Fitting a helical minibinder to elongation factor P

A binder to this site on Staphylococcus aureus elongation factor P must cover two kinds of surface at once. The target's L73, Y74, M83 and F88 offer hydrophobic side chains, while its E107, E135, E155 and E168 carry negative charges that are costly to strip of water. All structures and outcomes here come from comparing computed models, and none is measured.

Target sequence: MISVNDFKTGLTISVDNAIWKVIDFQHVKPGKGSAFVRSKLRNLRTGAIQEKTFRAGEKVEPAMIENRRMQYLYADGDNHVFMDNESFEQTELSSDYLKEELNYLKEGMEVQIQTYEGETIGVELPKTVELTVTETEPGIKGDTATGATKSATVETGYTLNVPLFVNEGDVLIINTGDGSYISRG

Starting binder sequence: GPTRAELEAKLAQFLRLIAKQKRAIREFREAGGGDRSTRFKVQLRKMRRRLRLFQQIEDALRAALAQ

A model of the two together, with the target as the first chain:
């Protein structure tokens, strides 16, 4: 048990039969009434965000999340193989499990595999990834207004909006959190 | 830590993966003929990156076995 008075961003807790990450919190000491902690919690299994208020000093159960650094090796059909480079232990995750992360995964990429009580609950990618453009329209300047974008497909099959000056063969830096174009590499 | 037998089994696994990947690269190049498209070049680069990754793992396994 830990006190809500000791919350910090990134803390993981077990509340209401779910596992949550504290993404924001505020200690409130009103002129009248009891002190409380207003928090934003992200469900680690669903990604849903919930606001929850706790009385100051309220106790919650910490959730012990293990993080293992693993390297993406290859896919064998729908099975994606990761390896711990120190122990050489391998873990397989399905395409159905990985979903959106497949847009950014390339061989050799280091990821964090998250487990809770033996169950894999998530894969955390690096914040950015470099991916090469395989297909896009010719980069014609002045074709549209300032800030215009076009579609580009990168080596993983992912399609995103990019500036008009981007060409096939360009390496892009992409935000893995939202899939957006950051810059050319 | 991993046993010597576990390391040797992993090394054998990666030697097989390396051989398979070398064949795949050769076959992909032969099937492409003289294709110079960006799609072909990027795919070939991906296949070679996978091979280098496996070779780096082979080197790490051999180093661990040499201790």
């Amino acid at each position: 048990m830990i006190s809500v008075n000791d919350f910090k961003t990134g803390l993981t807790i077990s509340v209401d039969n779910a596992i949550w990450k504290v993404i924001d919190f505020q200690h409130v000491k009103p002129g009248k009434g009891s002190a409380f902690v207003r928090s934003k919690l992200r469900n680690l299994r669903t990604g849903a965000i919930q606001e929850k208020t706790f009385r100051a000093g309220e106790k919650v159960e910490p959730a012990m999340i293990e993080n293992r650094r693993m390297q993406y090796l290859y896919a064998d059909g729908d099975n994606h193989v990761f390896m711990d480079n120190e122990s050489f232990e391998q873990t397989e995750l399905s395409s159905d499990y990985l979903k959106e992360e497949l847009n950014y995964l390339k061989e050799g990429m280091e990821v964090q595999i998250q487990t809770y009580e033996g169950e894999t609950i998530g894969v955390e990618l690096p914040k950015t990834v470099e991916l090469t453009v395989t297909e896009t329209e010719p980069g014609i300047k002045g074709d549209t207004a300032t800030g215009a974008t076009k579609s580009a497909t990168v080596e993983t099959g992912y399609t995103l909006n990019v500036p008009l000056f981007v060409n096939e063969g360009d390496v892009l830096i992409i935000n893995t959190g939202d899939g957006s174009y950051i810059s050319r590499g | 830590g991993p046993t010597r037998a576990e390391l040797e089994a992993k090394l054998a696994q990666f030697l097989r993966l390396i051989a398979k990947q070398k064949r795949a690269i050769r076959e992909f190049r032969e099937a492409g003929g003289g294709d110079r498209s960006t799609r072909f070049k990027v795919q070939l680069r991906k296949m070679r990156r996978r091979l280098r990754l496996f070779q780096q793992i082979e080197d790490a396994l051999r180093a661990a076995l040499a201790q």

The binder has 67 residues and meets the target with two helices. Every substitution is in the binder, and each mutant is built on and compared with the running best, initially the starting design.

Taken alone, the A60W mutant may well bind about as tightly as the running best, the models predict. On helix 2, alanine already rests against target F88. Tryptophan keeps that contact and reaches target N85, but the added bulk brings no evident benefit, and alanine stays.

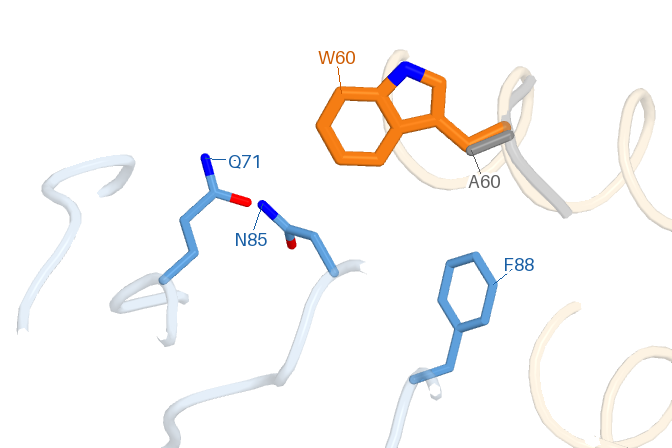
A60W is shown with target Q71, N85 and F88, with the old side chain gray, the new one orange and target residues blue. These views use one predicted model apiece and draw its polar contacts as dashes; the text goes by what most predictions agree on, which may be fewer bonds.

R45M leaves the binder's predicted hold tighter and is carried forward. Arginine at this helix 2 position has no lasting partner, and methionine only grazes target T132 and E155. Nearby, binder T38 gains contact with target T134, and binder R49 with target K106. The benefit may lie in how these neighbors settle, since methionine's own contacts explain little.

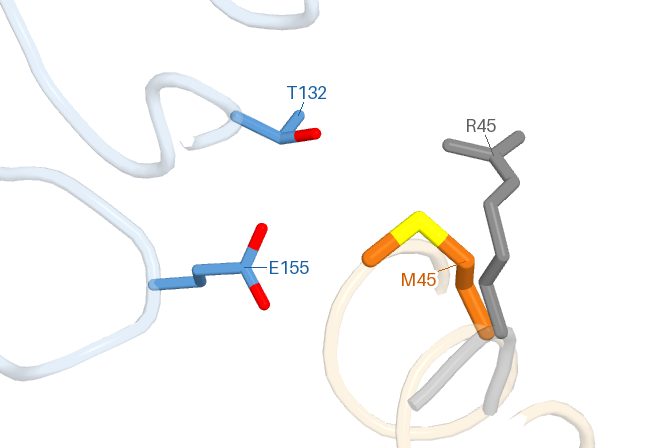
R45M is shown beside target T132 and E155.

With Q43R/A64R, modelled binding is essentially unaffected. Position 43 on helix 2 finds no steady partner before or after. Further along, R64 trades a glancing touch on target F88 for a hydrogen bond to the target's E86 backbone. Binder K10 gains a bond to the F88 backbone, but binder A60 loses its packing there. These changes may cancel, and neither substitution is kept.

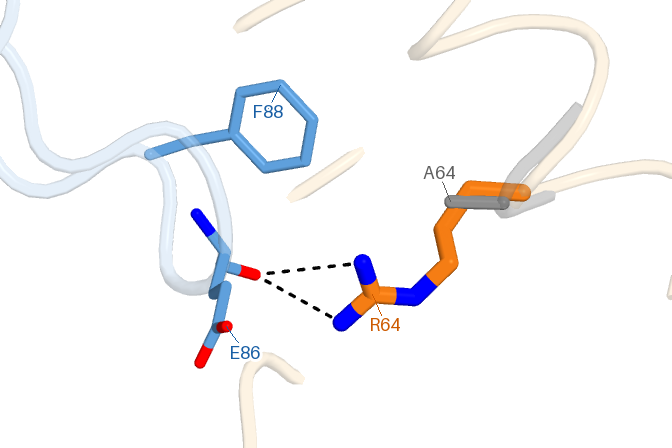
A64R appears with target E86 and F88.

If M45Y/R50L/L61W is introduced, the computed verdict is severe impairment, and the mutant is dropped. It cannot be placed reliably on the target, so its contacts are unknown. In the running best, R50 lies against target Y74 and forms a salt bridge with target E107, while L61 meets target F88. Losing that charge or crowding helix 2 with aromatic rings could each hurt, but the effects cannot be separated.

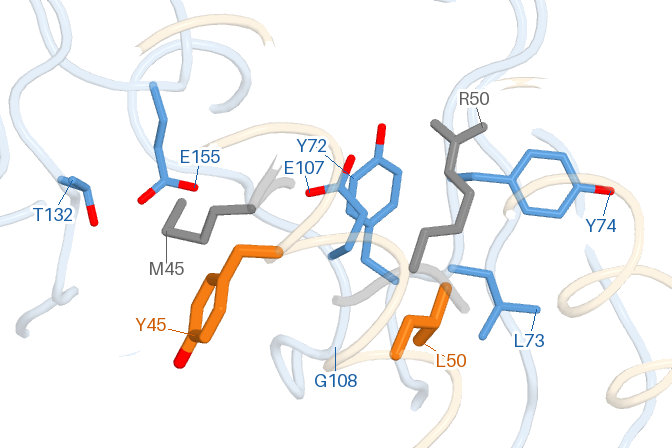
R50L and M45Y are drawn with target Y72, L73, Y74, E107, G108, T132 and E155.

The P2K/I57T/L61I mutant is expected to bind about as tightly as the running best. In a binder loop, lysine takes over proline's contact with target S87. On helix 2, T57 still meets target M83, and I61 target F88. These contacts seem to tolerate some change in shape and polarity, but the set is not adopted.

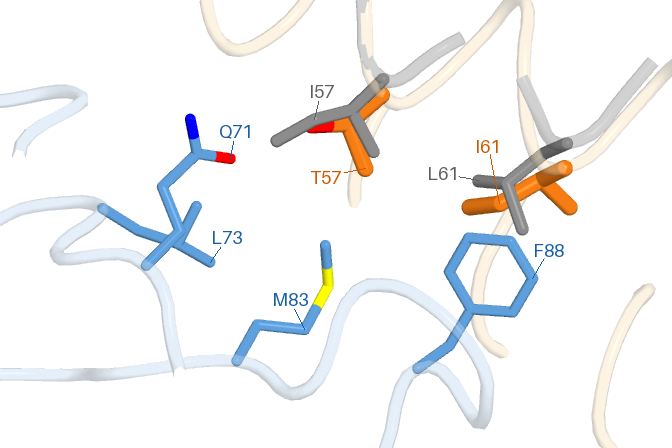
I57T and L61I are shown among target Q71, L73, M83 and F88.

L7I/M45N/K46Y leaves the predicted hold far looser and is discarded. On helix 1, I7 loses leucine's contact with target F88, and on helix 2, N45 has no steady partner. K46 had lain against target E155 and hydrogen-bonded to its backbone, whereas tyrosine turns to target E107. Binder T38 and V42 also let go of target T134. Removing a positive charge among glutamates is a plausible cause, though this mutant does not isolate it.

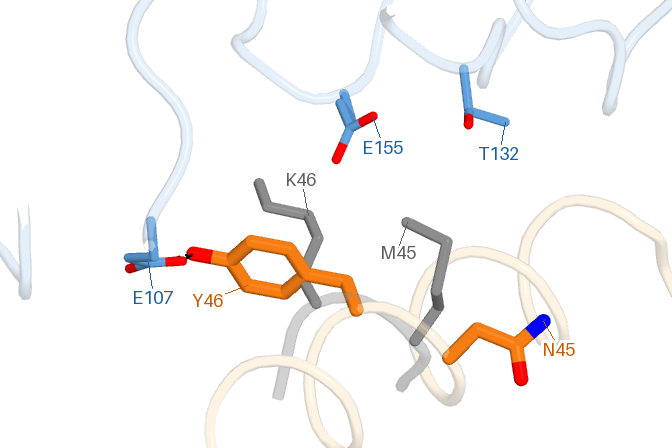
K46Y and M45N appear with target E107, T132 and E155.

As for A60I, predicted binding hardly moves, and alanine remains. Isoleucine sits against target F88 as alanine does, while binder R39 loses its salt bridge to target E135. As with tryptophan, a larger hydrophobic group here appears to offer no net gain.

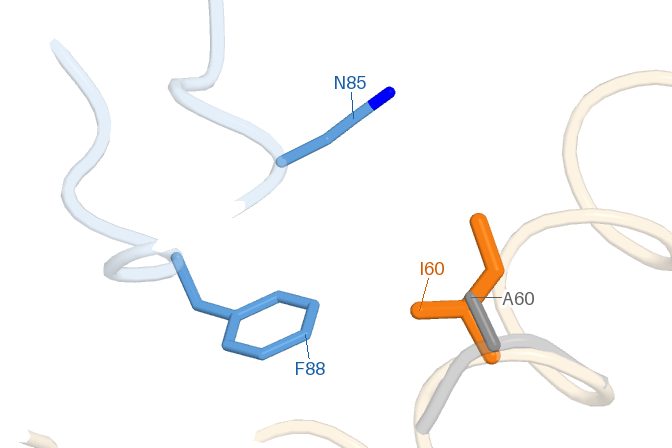
A60I is shown beside target N85 and F88.

If L7V/K10N is introduced, the forecast for binding is slight improvement, and both helix 1 substitutions are carried forward. Leucine and lysine each leaned on target F88. Valine largely withdraws, asparagine hydrogen-bonds to the F88 backbone, and binder A64 settles against the same residue. A short amide suits an exposed backbone group, but either substitution could be responsible.

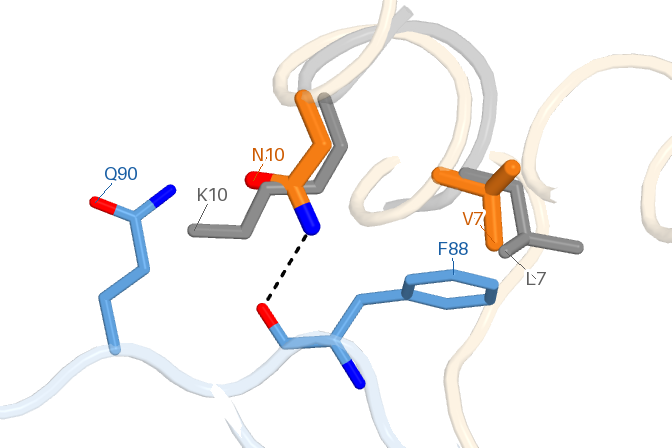
K10N and L7V are drawn with target F88 and Q90.

The Q21E/K46R/L61V mutant is predicted to bind slightly more tightly, and it becomes the running best. Position 21 on helix 1 has no steady contact either way, and V61 preserves the packing against target F88. R46 keeps lysine's bond to the target's E155 backbone and adds salt bridges to both E107 and E155. Arginine's broad charged group can span two carboxylates, which may explain the gain, although all three substitutions arrive together.

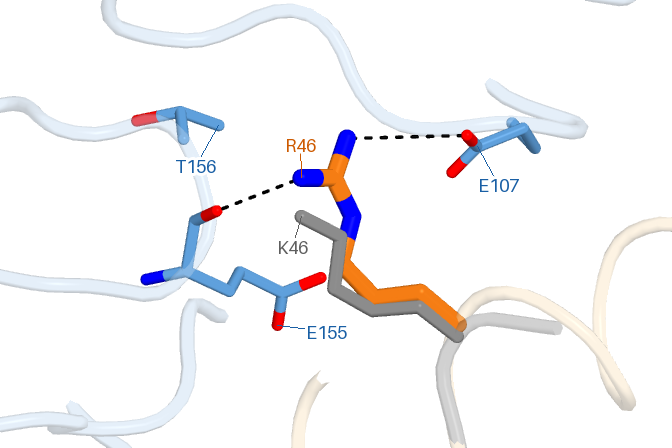
K46R is shown with target E107, E155 and T156.

F14Y/R46N leaves the modelled hold much looser and is set aside. On helix 1, F14 covers target L73 and M83. Tyrosine keeps M83 and bonds to the target's F88 backbone, but gives up L73. N46 hydrogen-bonds to target E155 without either salt bridge, and binder E6 now sits near the like charge of target E89. Both the hydrophobic and acidic regions are disturbed, so either could account for the loss.

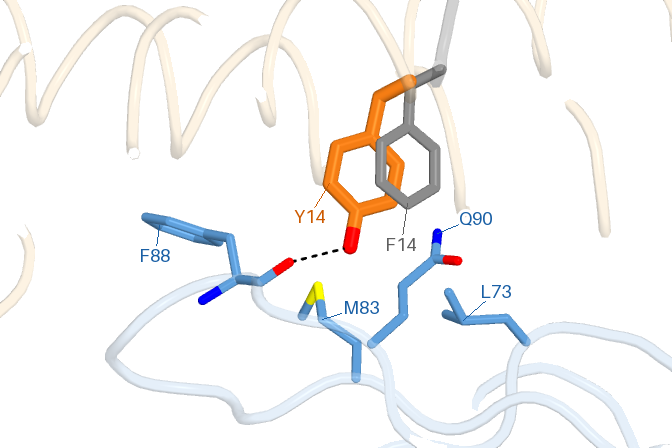
F14Y appears among target L73, M83, F88 and Q90.

With N10M/R46N/R49D, predicted binding suffers greatly, and the running best stands. No dependable bound arrangement emerges, so only the old contacts offer clues. N10 bonded to the target's F88 backbone, and R46 and R49 each paired with target E107 and E155. Removing two positive charges and adding a negative one probably turns attraction into repulsion, though methionine's share is unknown.

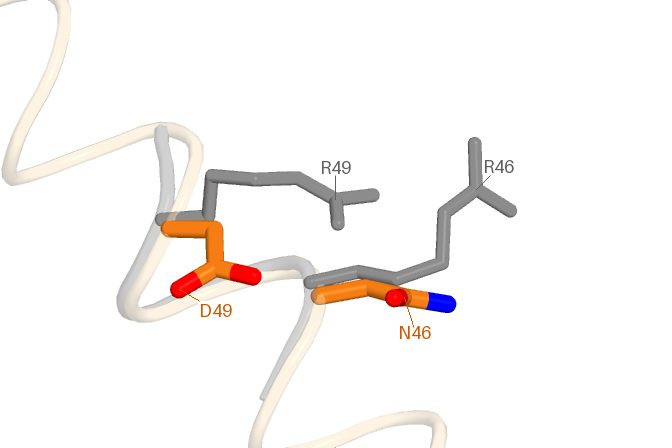
R46N and R49D are shown with the old binder laid onto the new pose, where no target residue is close enough to draw.

If P2R is introduced, the expected verdict for binding is no real change, so proline stays. Proline touches target S87, while arginine also reaches target E89 and bonds to the backbones of S87 and F88. Binder N10 loses its own bond to F88, suggesting that the loop gains contacts at the helix's expense.

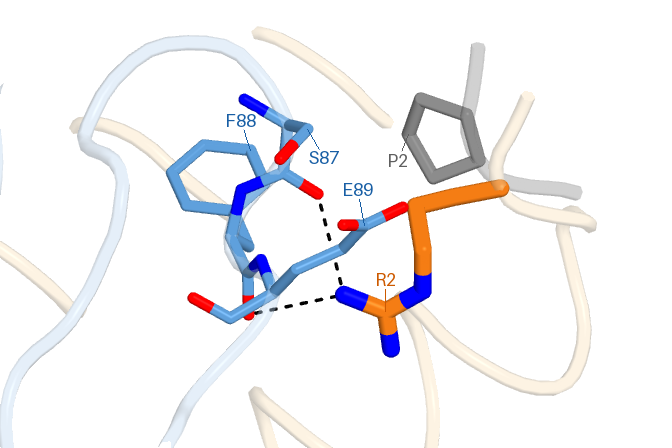
P2R is drawn with target S87, F88 and E89.

Taken alone, R46Y is predicted to bind far less tightly than the running best, and arginine is retained. Tyrosine preserves the packing and backbone bond at target E155 but cannot form either salt bridge, and binder T38, V42 and R49 each lose a contact. This single substitution isolates position 46. Since every mutant with tyrosine or asparagine here fares poorly, positive charge is probably what matters.

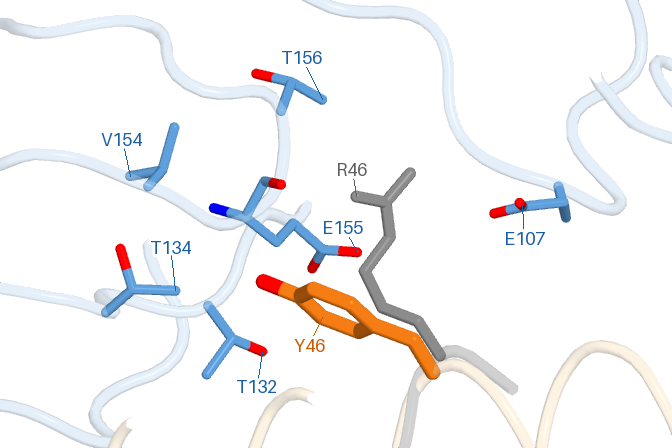
R46Y is shown with target E107, T132, T134, V154, E155 and T156.

V7L/A60R leaves the computed hold about as it was and is not kept. Leucine regains target F88, and R60 adds hydrogen bonds to target Q71 and N85 while still touching F88. In exchange, binder N10 and A64 lose their F88 contacts, and R46 loses its salt bridge to target E155. Gains and losses apparently balance.

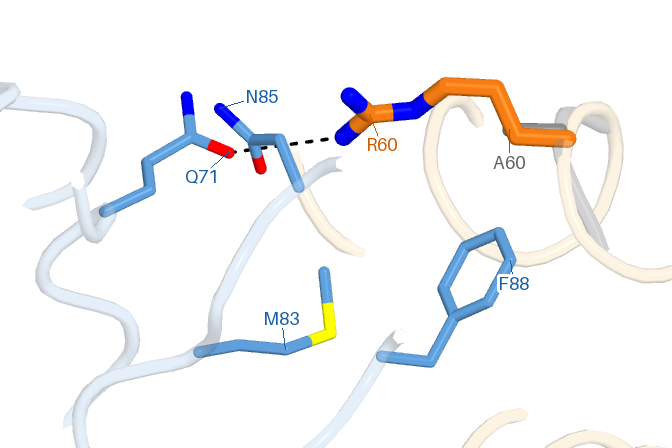
A60R appears with target Q71, M83, N85 and F88.

The best design overall carries L7V/K10N/Q21E/R45M/K46R/L61V. It is predicted to bind far better than the starting design, and its interface is modelled with confidence.

Final binder sequence: GPTRAEVEANLAQFLRLIAKEKRAIREFREAGGGDRSTRFKVQLMRMRRRLRLFQQIEDAVRAALAQ

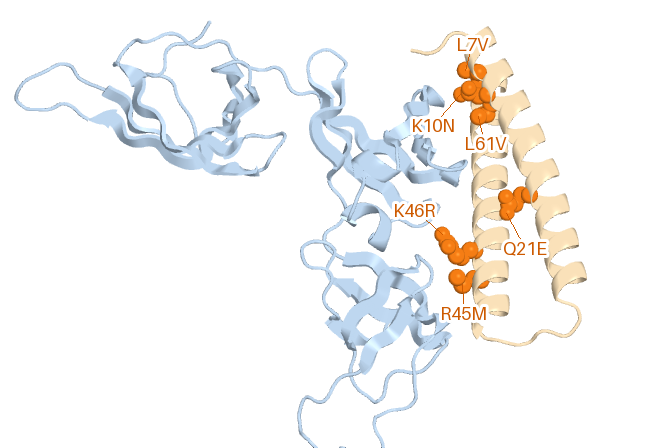
The final complex shows the target in pale blue, the binder in pale orange and side chains that differ from the start as orange spheres.

For this target, the predictions favor arginines at binder positions 46, 49 and 50, facing the acidic patch of target E107 and E155, with the clearest evidence at 46. Binder T38 and R39 extend the polar contacts to target E168 and E135. Charge needs a partner, however, and at position 45 methionine is preferred to an unpaired arginine.

The favored design covers target L73, Y74 and M83 with the binder's hydrophobic F14, L17, L53, F54 and I57. Around target F88, small nonpolar side chains at binder 60, 61 and 64 suffice, alongside a backbone hydrogen bond from N10. The models show no benefit from enlarging position 60, and they argue most strongly against neutral replacements at 46 and combinations that strip positive charge from opposite the glutamates.